Researcher: The target is an MrpR N-terminal core-binding domain-containing protein from Bacillaceae. Its site spans helices and loops, mixing hydrophobic, polar and charged residues. The binder is an antibody Fv.

Target: MYNETIKKKYLNNNKNALEKLFSLSSHYEEMYKTDLCDFNLTQFKIFISETRNKSKEDLFATVDSINDYVDWSIREGIKKSNINPLAILDEEWMDDFF

Starting binder: VH: QVQLQESGPGLVKPSETLSLTCTVSGGSIDSDDFLLGWIRQPPGKGLEWIGSIYVGEYTKYNPSLKSRVTISVDTSKNQFSLKMNSMTAADTAVYYCARIGFYVGPRSSESGKLYFDYWGQGTLVTVSS VL: QSALTQPPSVSGAPGQRVAISCTGSSANTRGRFVVHWYQQLPRTAPKLLIYGNSERPSGVPDRFSGSQSGTSASLVITGLQPEDEADYFCQSTDRYKVHAVFGTGTKVTVL

Predicted structure:
């Protein structure tokens, strides 16, 4: 788990299904040398495409889970930018996966 | 202090293309944090969002206008541009550019909601028949 | 095209309290409803007044306050001043859309 201490702090306070996503994201975080919360839009799009969502509803849930972590990281002062690039992803963009 | 100024023709003929420029002063648009929207207001009426340009030059447009709107950026001139094709009398309005901010709230469900923190003074565009 | 609903006008005497409602649909209120407010003085550009339901930018007097409950948000002006006579617009968006949606606007008249 990349930045294990930070991610454990998140999981203890939020109790969601993001543990599976953190296991998957660790490969990309090591490749980019960047925490998931600091991915740019291109890096997010690549990572989300690899989560292999079977439906639009599953894709929304995946993006929601990542959004929750990124927004939490902004609130905690872990992410310095107040810009969450995922905020610009909408239903139109998500249709491109299907 | 960041300031925004719209410029362009005040008069456009029906069926022609509107071209407006928003010039930024007191800051650089090279930053990933400088994001911009275009909003218009017909005389005596409410505000209508036209479209926005975000990080990575990703654009989004009002669905009612999408087929005829293009927003772009020229970082060398510190400028954003709006083009709107096929103008009609219904497009007569004051056109504003505005910088986008993102709200970060105490709950994740409240975060990421965009707002417009600095507005240009606006430019009136009249479409004469 | 789907606008947030506001009353067309409200009025009050100097020193009084006025409130402006902003009501969204289920599309606007996905997750929690977050509303921003703009003041537009006559013949001027809109100015950000409140963001994130209740946050005041620097320079906005504390007599302006915002709140949110359910699918509705409210802007309250206390100690109404003659210079508060303006149009007020609410604005929202959904969680995944960068489509800004403005309210229908409310004219505040100071009697």
């Amino acid at each position: 788990m990349y930045n294990e201490t930070i991610k454990k702090k998140y999981l203890n306070n939020n109790k969601n299904a993001l543990e599976k996503l953190f296991s998957l994201s660790s490969h990309y975080e090591e490749m980019y040398k960047t925490d998931l919360c600091d991915f740019n839009l291109t890096q997010f799009k690549i990572f989300i495409s690899e989560t292999r969502n079977k439906s639009k509803e599953d894709l929304f849930a995946t993006v929601d889970s990542i959004n929750d972590y990124v927004d939490w990281s902004i609130r905690e002062g872990i992410k310095k930018s107040n810009i969450n690039p995922l905020a610009i992803l909408d239903e139109e963009w998500m249709d491109d996966f299907f | 202090q960041v300031q925004l100024q719209e410029s362009g023709p005040g008069l456009v003929k029906p069926s022609e293309t509107l071209s407006l420029t928003c010039t930024v002063s007191g800051g650089s648009i090279d930053s990933d944090d400088f994001l911009l929207g275009w909003i218009r207001q017909p005389p005596g009426k409410g505000l209508e969002w036209i479209g926005s340009i975000y990080v990575g030059e990703y654009t989004k447009y009002n669905p009612s206008l999408k087929s005829r709107v293009t927003i772009s950026v020229d970082t060398s001139k510190n400028q954003f541009s709006l083009k709107m094709n096929s103008m009609t009398a219904a497009d007569t309005a004051v056109y504003y550019c505005a910088r986008i901010g993102f709200y970060v709230g105490p709950r994740s469900s409240e975060s990421g909601k965009l707002y417009f923190d600095y507005w240009g003074q606006g430019t009136l565009v009249t479409v004469s028949s | 095209q789907s606008a947030l609903t506001q009353p067309p006008s409200v009025s009050g005497a100097p020193g009084q309290r006025v409130a402006i409602s902003c009501t969204g649909s289920s599309a606007n209120t996905r997750g929690r409803f977050v509303v921003h407010w703009y003041q537009q003085l006559p013949r001027t550009a809109p100015k950000l007044l409140i963001y994130g339901n209740s946050e005041r930018p620097s320079g906005v007097p504390d007599r302006f306050s915002g709140s949110q409950s359910g699918t509705s948000a409210s802007l309250v002006i206390t100690g109404l001043q003659p210079e508060d006579e303006a149009d007020y617009f609410c604005q929202s968006t959904d969680r995944y859309k960068v489509h800004a949606v403005f309210g229908t606007g409310t004219k505040v008249t100071v009697l």

Modeller: Every structure and outcome here is computed, and none has experimental confirmation. Numbering runs sequentially along each chain. Binder residues are marked heavy or light, and unmarked residues are the target's. Each variant is compared with the template, the best design so far.

Researcher: Does light Y96V, in CDR-L3, gain or lose affinity?

Modeller: Neither; predicted affinity is conserved. Tyrosine and valine both rest against Asp90, so the ring seems unnecessary for that contact. The template stays.

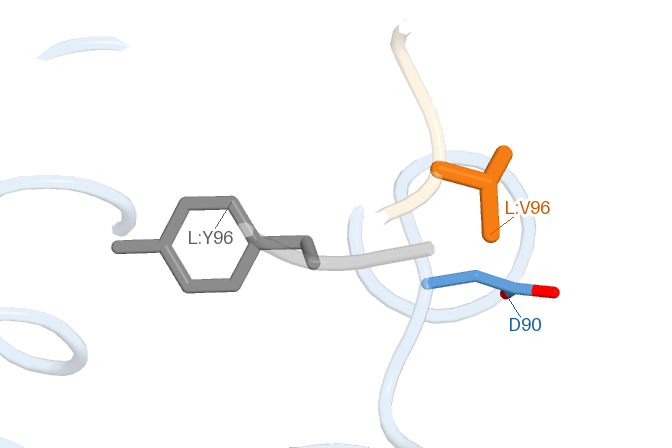
Light Y96V near Asp90, with the old side chain gray, the new one orange and target residues blue. Here and below, any dashes link polar atoms that lie close in one sampled model; the discussion ignores those that don't recur across predictions.

Researcher: Judge heavy V104R, in CDR-H3: does binding drop?

Modeller: No, modelled binding holds steady. Valine touches Ile74 and Arg75, while arginine lies against Asp71 and Ile74 and hydrogen-bonds to the Asp71-distal loop at the Asn82 backbone. Heavy Val55 also reaches Ile83. These changes bring no net benefit, so valine stays.

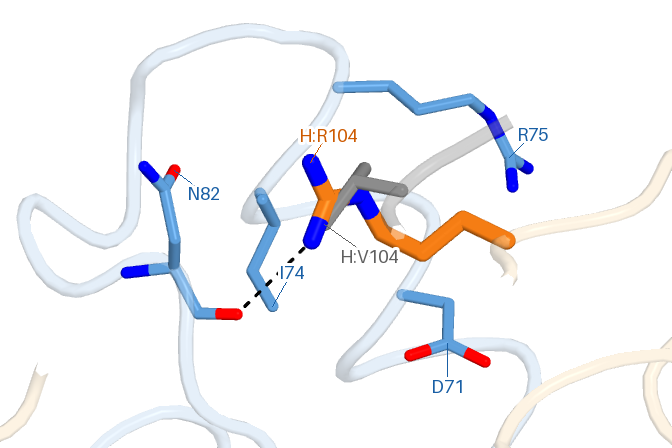
Heavy V104R with Asp71, Ile74, Arg75 and Asn82.

Researcher: Would one anticipate weaker binding from light R30I, in CDR-L1?

Modeller: No, comparable binding is anticipated. Arginine only grazes Phe60 and isoleucine makes no lasting contact, so there is probably little to lose. The template is unchanged.

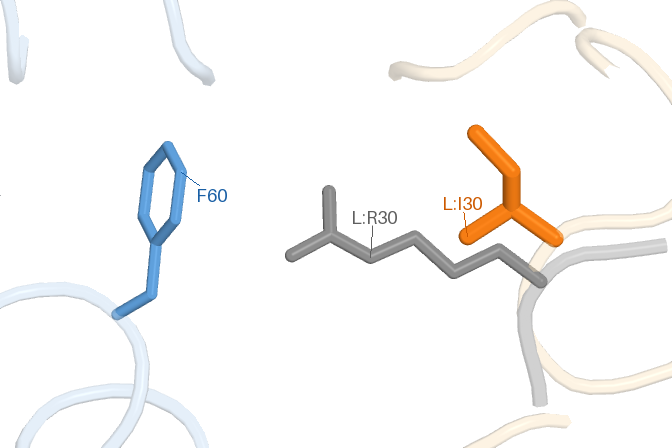
Light R30I with Phe60.

Researcher: Does heavy F102Q, in CDR-H3, gain or lose affinity?

Modeller: It gains predicted affinity and becomes the template. Phenylalanine sits against Ile83 and Ala87, whereas glutamine meets Asn84 and hydrogen-bonds to its backbone. An amide can satisfy a backbone polar group as a phenyl ring cannot, which may explain the gain. Light Tyr96 also trades its Asp90 contact for a backbone-to-backbone hydrogen bond with Glu91.

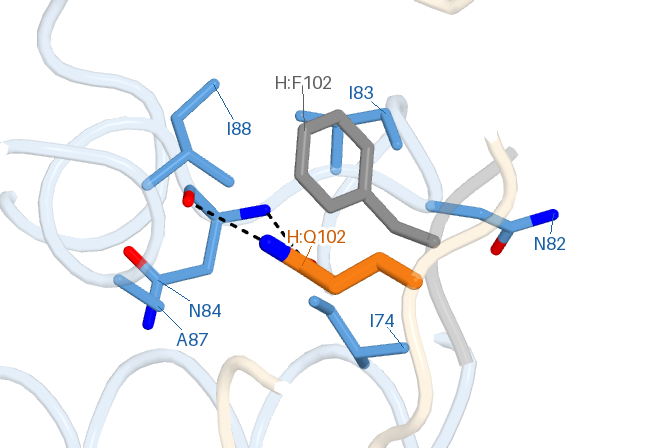
Heavy F102Q with Ile83, Asn84, Ala87 and neighbouring target residues.

Researcher: On that template, does binding drop with light Y96N?

Modeller: No, it is predicted to hold. Asparagine gives up tyrosine's packing against Phe60 and Glu91 but retains the backbone bond to Glu91, which needs no particular side chain. Tyrosine stays.

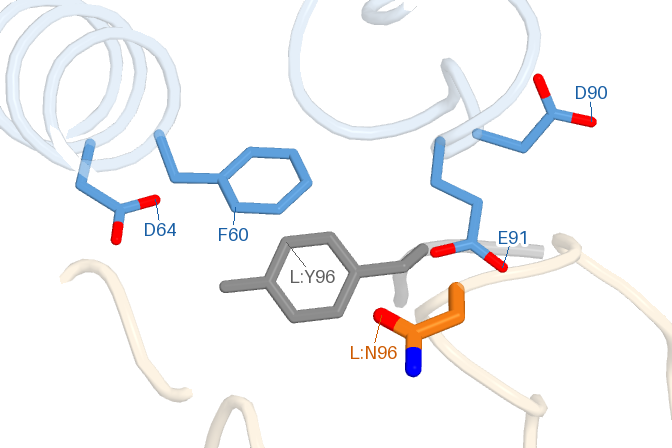
Light Y96N with Phe60, Asp64, Asp90 and Glu91.

Researcher: Should light R32L, in CDR-L1, bind less well than the template?

Modeller: No, similar binding is expected. Neither residue keeps in touch with the target, which probably makes the lost charge unimportant. The mutation is set aside.

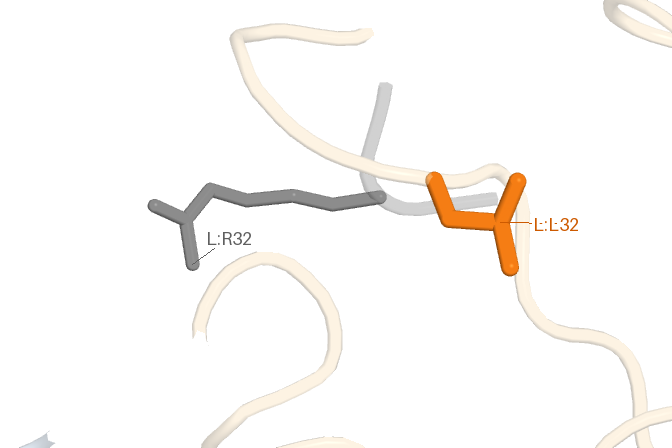
Light R32L, with no target residue close enough to draw.

Researcher: Is affinity gained or lost with heavy V104T?

Modeller: Neither, by prediction. In this template valine touches Asp71 and Ile74, while threonine touches only Asp71. Its similar branched shape may be enough to preserve the loop's fit. Valine is retained.

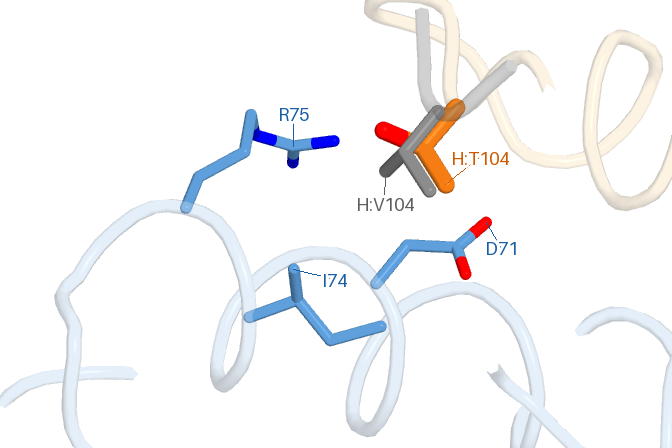
Heavy V104T with Asp71, Ile74 and Arg75.

Researcher: Judge heavy Y58N, in CDR-H2: does binding fall?

Modeller: No, computed binding stays level. Tyrosine hydrogen-bonds to Asp90 and leans on Trp93, while the shorter asparagine settles against Ile88. The new contact may offset those lost. The template keeps tyrosine.

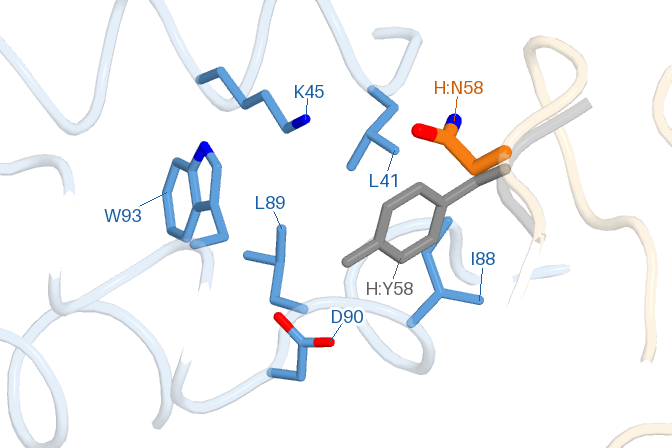
Heavy Y58N with Ile88, Asp90, Trp93 and nearby target residues.

Researcher: Would one expect heavy D33Q, in CDR-H1, to weaken binding?

Modeller: No, comparable binding is expected. Glutamine keeps aspartate's contact with Ile83 but loses the hydrogen bond to Ser81, and heavy Leu35 comes away from Ile83. Neither lost contact appears essential. Aspartate stays.

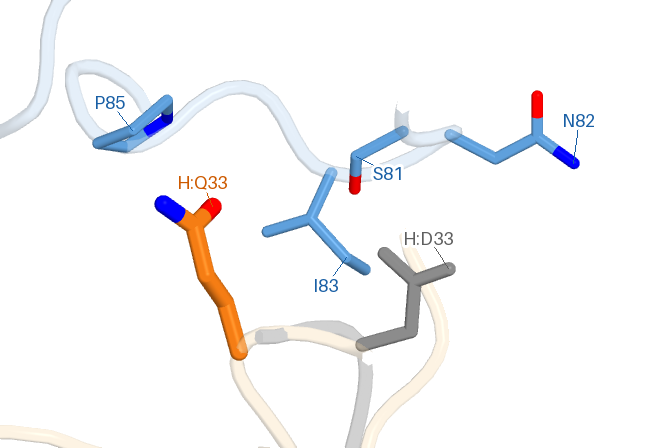
Heavy D33Q with Ser81, Asn82, Ile83 and Pro85.

Researcher: Does heavy L114A, in CDR-H3, gain or lose affinity?

Modeller: It loses predicted affinity, so leucine stays. Leucine lies against Ile88, whereas alanine makes no stable contact. Light Tyr96 also loses its Phe60 packing and its backbone bond to Glu91. The larger hydrophobic side chain probably both covers Ile88 and helps position the light chain.

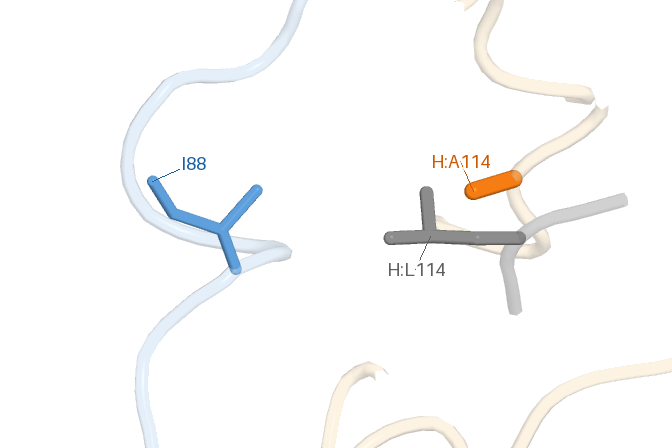
Heavy L114A with Ile88.

Researcher: Consider heavy V104K: does binding drop?

Modeller: Yes, modelled binding drops, and the mutation is discarded. Lysine keeps valine's Asp71 contact but misses Ile74. Heavy Gly105 loses its backbone hydrogen bond to Arg75, and light Tyr96 leaves Phe60. Threonine also misses Ile74 without penalty, and arginine is tolerated on the earlier template, so neither that contact nor positive charge alone explains the drop. Disturbing the neighbouring backbone bond is a plausible cause.

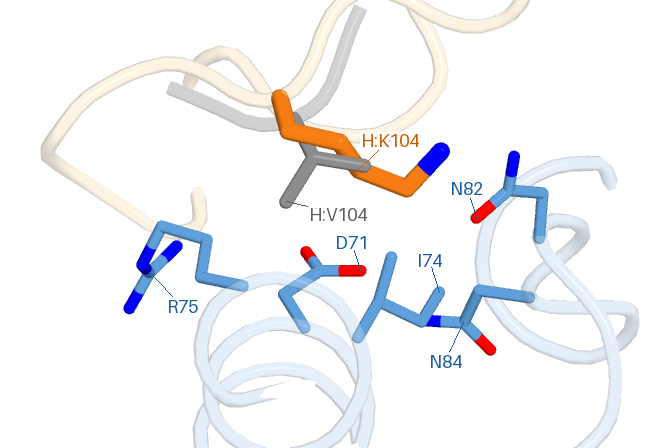
Heavy V104K with Asp71, Ile74, Arg75, Asn82 and Asn84.

Researcher: Would one anticipate weaker binding from heavy G112S, in CDR-H3?

Modeller: No, much the same binding is anticipated. Glycine just brushes Ala87, while serine packs against it and hydrogen-bonds to Asn67 and Asp71. Those bonds may only repay the cost of stripping water from the polar groups. Glycine stays.

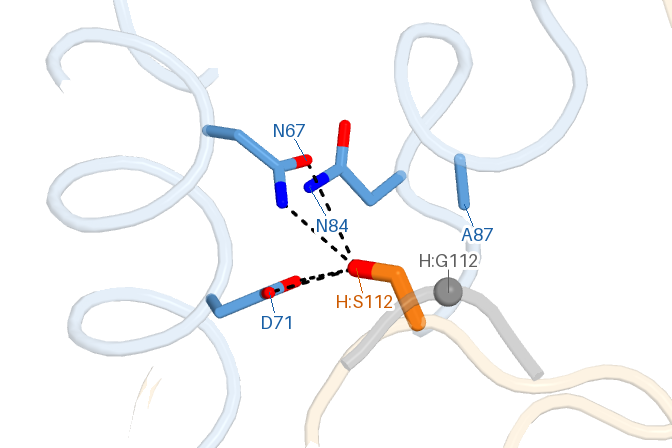
Heavy G112S with Asn67, Asp71, Asn84 and Ala87.

Researcher: Does affinity rise or fall with heavy Y54D, in CDR-H2?

Modeller: Predicted affinity falls. The tyrosine ring rests on Ile88, which aspartate hardly reaches. A short, charged side chain is probably a poor partner for this hydrophobic surface. The template keeps tyrosine.

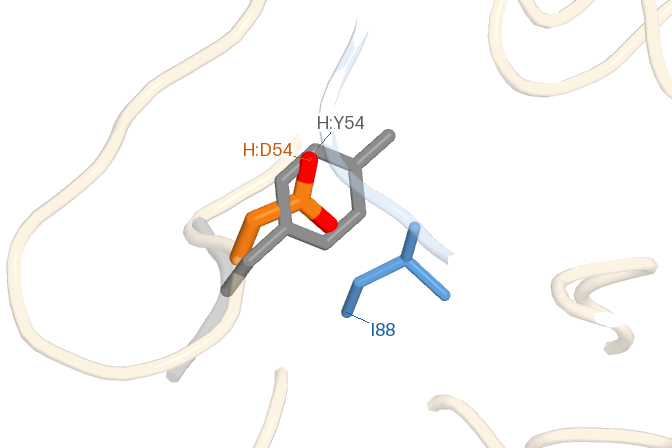
Heavy Y54D with Ile88.

Researcher: Judge heavy G112A: does binding drop?

Modeller: No, it holds steady in the prediction. Alanine, like glycine, only skims Ala87. As with serine, a small side chain seems to fit without helping, and the template is unchanged.

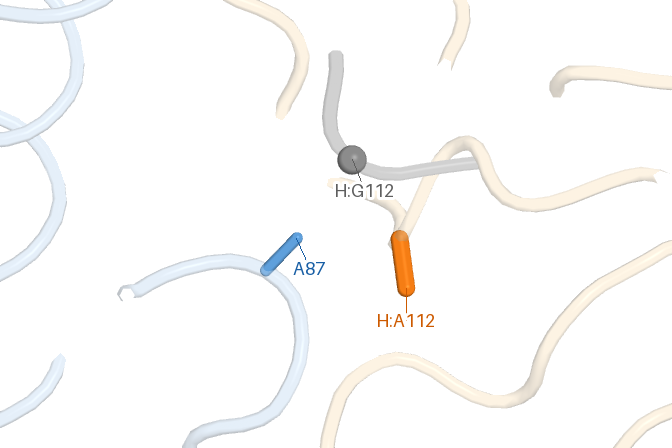
Heavy G112A with Ala87.

Researcher: Would one expect heavy L36W, in CDR-H1, to bind less well?

Modeller: No, far better binding is expected, and the mutation is kept. Neither leucine nor tryptophan makes steady contact with the target, so direct contacts do not explain it. Nearby, heavy Asp32 gains packing and a backbone hydrogen bond with Ser81, heavy Asp33 loses its bond to Ser81, and heavy Tyr54 reaches Ile83. The bulky indole may alter packing within the antibody and reposition these loops, though that is an inference.

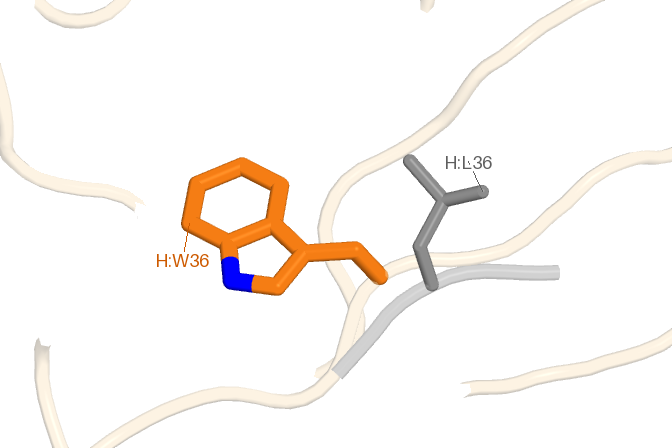
Heavy L36W, with no target residue close enough to draw.

Researcher: Which design is best overall?

Modeller: The one carrying heavy L36W/F102Q. It is predicted to bind far better than the start, and its interface is modelled with confidence.

Its sequence: VH: QVQLQESGPGLVKPSETLSLTCTVSGGSIDSDDFLWGWIRQPPGKGLEWIGSIYVGEYTKYNPSLKSRVTISVDTSKNQFSLKMNSMTAADTAVYYCARIGQYVGPRSSESGKLYFDYWGQGTLVTVSS VL: QSALTQPPSVSGAPGQRVAISCTGSSANTRGRFVVHWYQQLPRTAPKLLIYGNSERPSGVPDRFSGSQSGTSASLVITGLQPEDEADYFCQSTDRYKVHAVFGTGTKVTVL

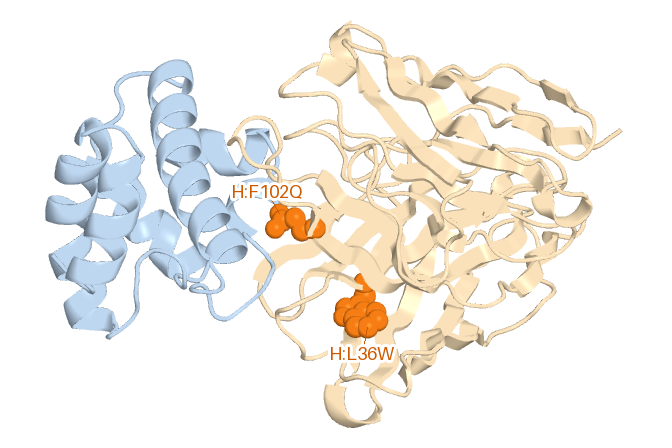
The whole final complex, with the target pale blue, the binder pale orange and the heavy L36W/F102Q side chains as orange spheres.

Researcher: What does this target want from a binder?

Modeller: The predictions favor hydrophobic cover over the stretch from Ile83 to Ile88. In the final complex, heavy Leu114 meets Ile88, heavy Tyr54 lies on Ile83 and Pro85, and heavy Leu35, never varied, touches both isoleucines. They also favor glutamine at heavy 102, offering an amide to the Asn84 backbone, and tryptophan at heavy 36, apparently as support behind the contacting loops.

Around that centre, heavy Lys60 and Lys66 form salt bridges with Asp90 and Glu92, and light Arg95 and Lys97 with Asp64 and Glu91, although no variant tests their worth. Light 30, 32 and 96 and heavy 33, 58 and 112 tolerate the mutations tried without benefit, even where hydrogen bonds are added. Heavy 104 accepts valine, threonine or, on the starting template, arginine.

The predictions argue against lysine at heavy 104, against trimming heavy Leu114 to alanine, and against replacing the ring of heavy Tyr54 with a short acidic side chain.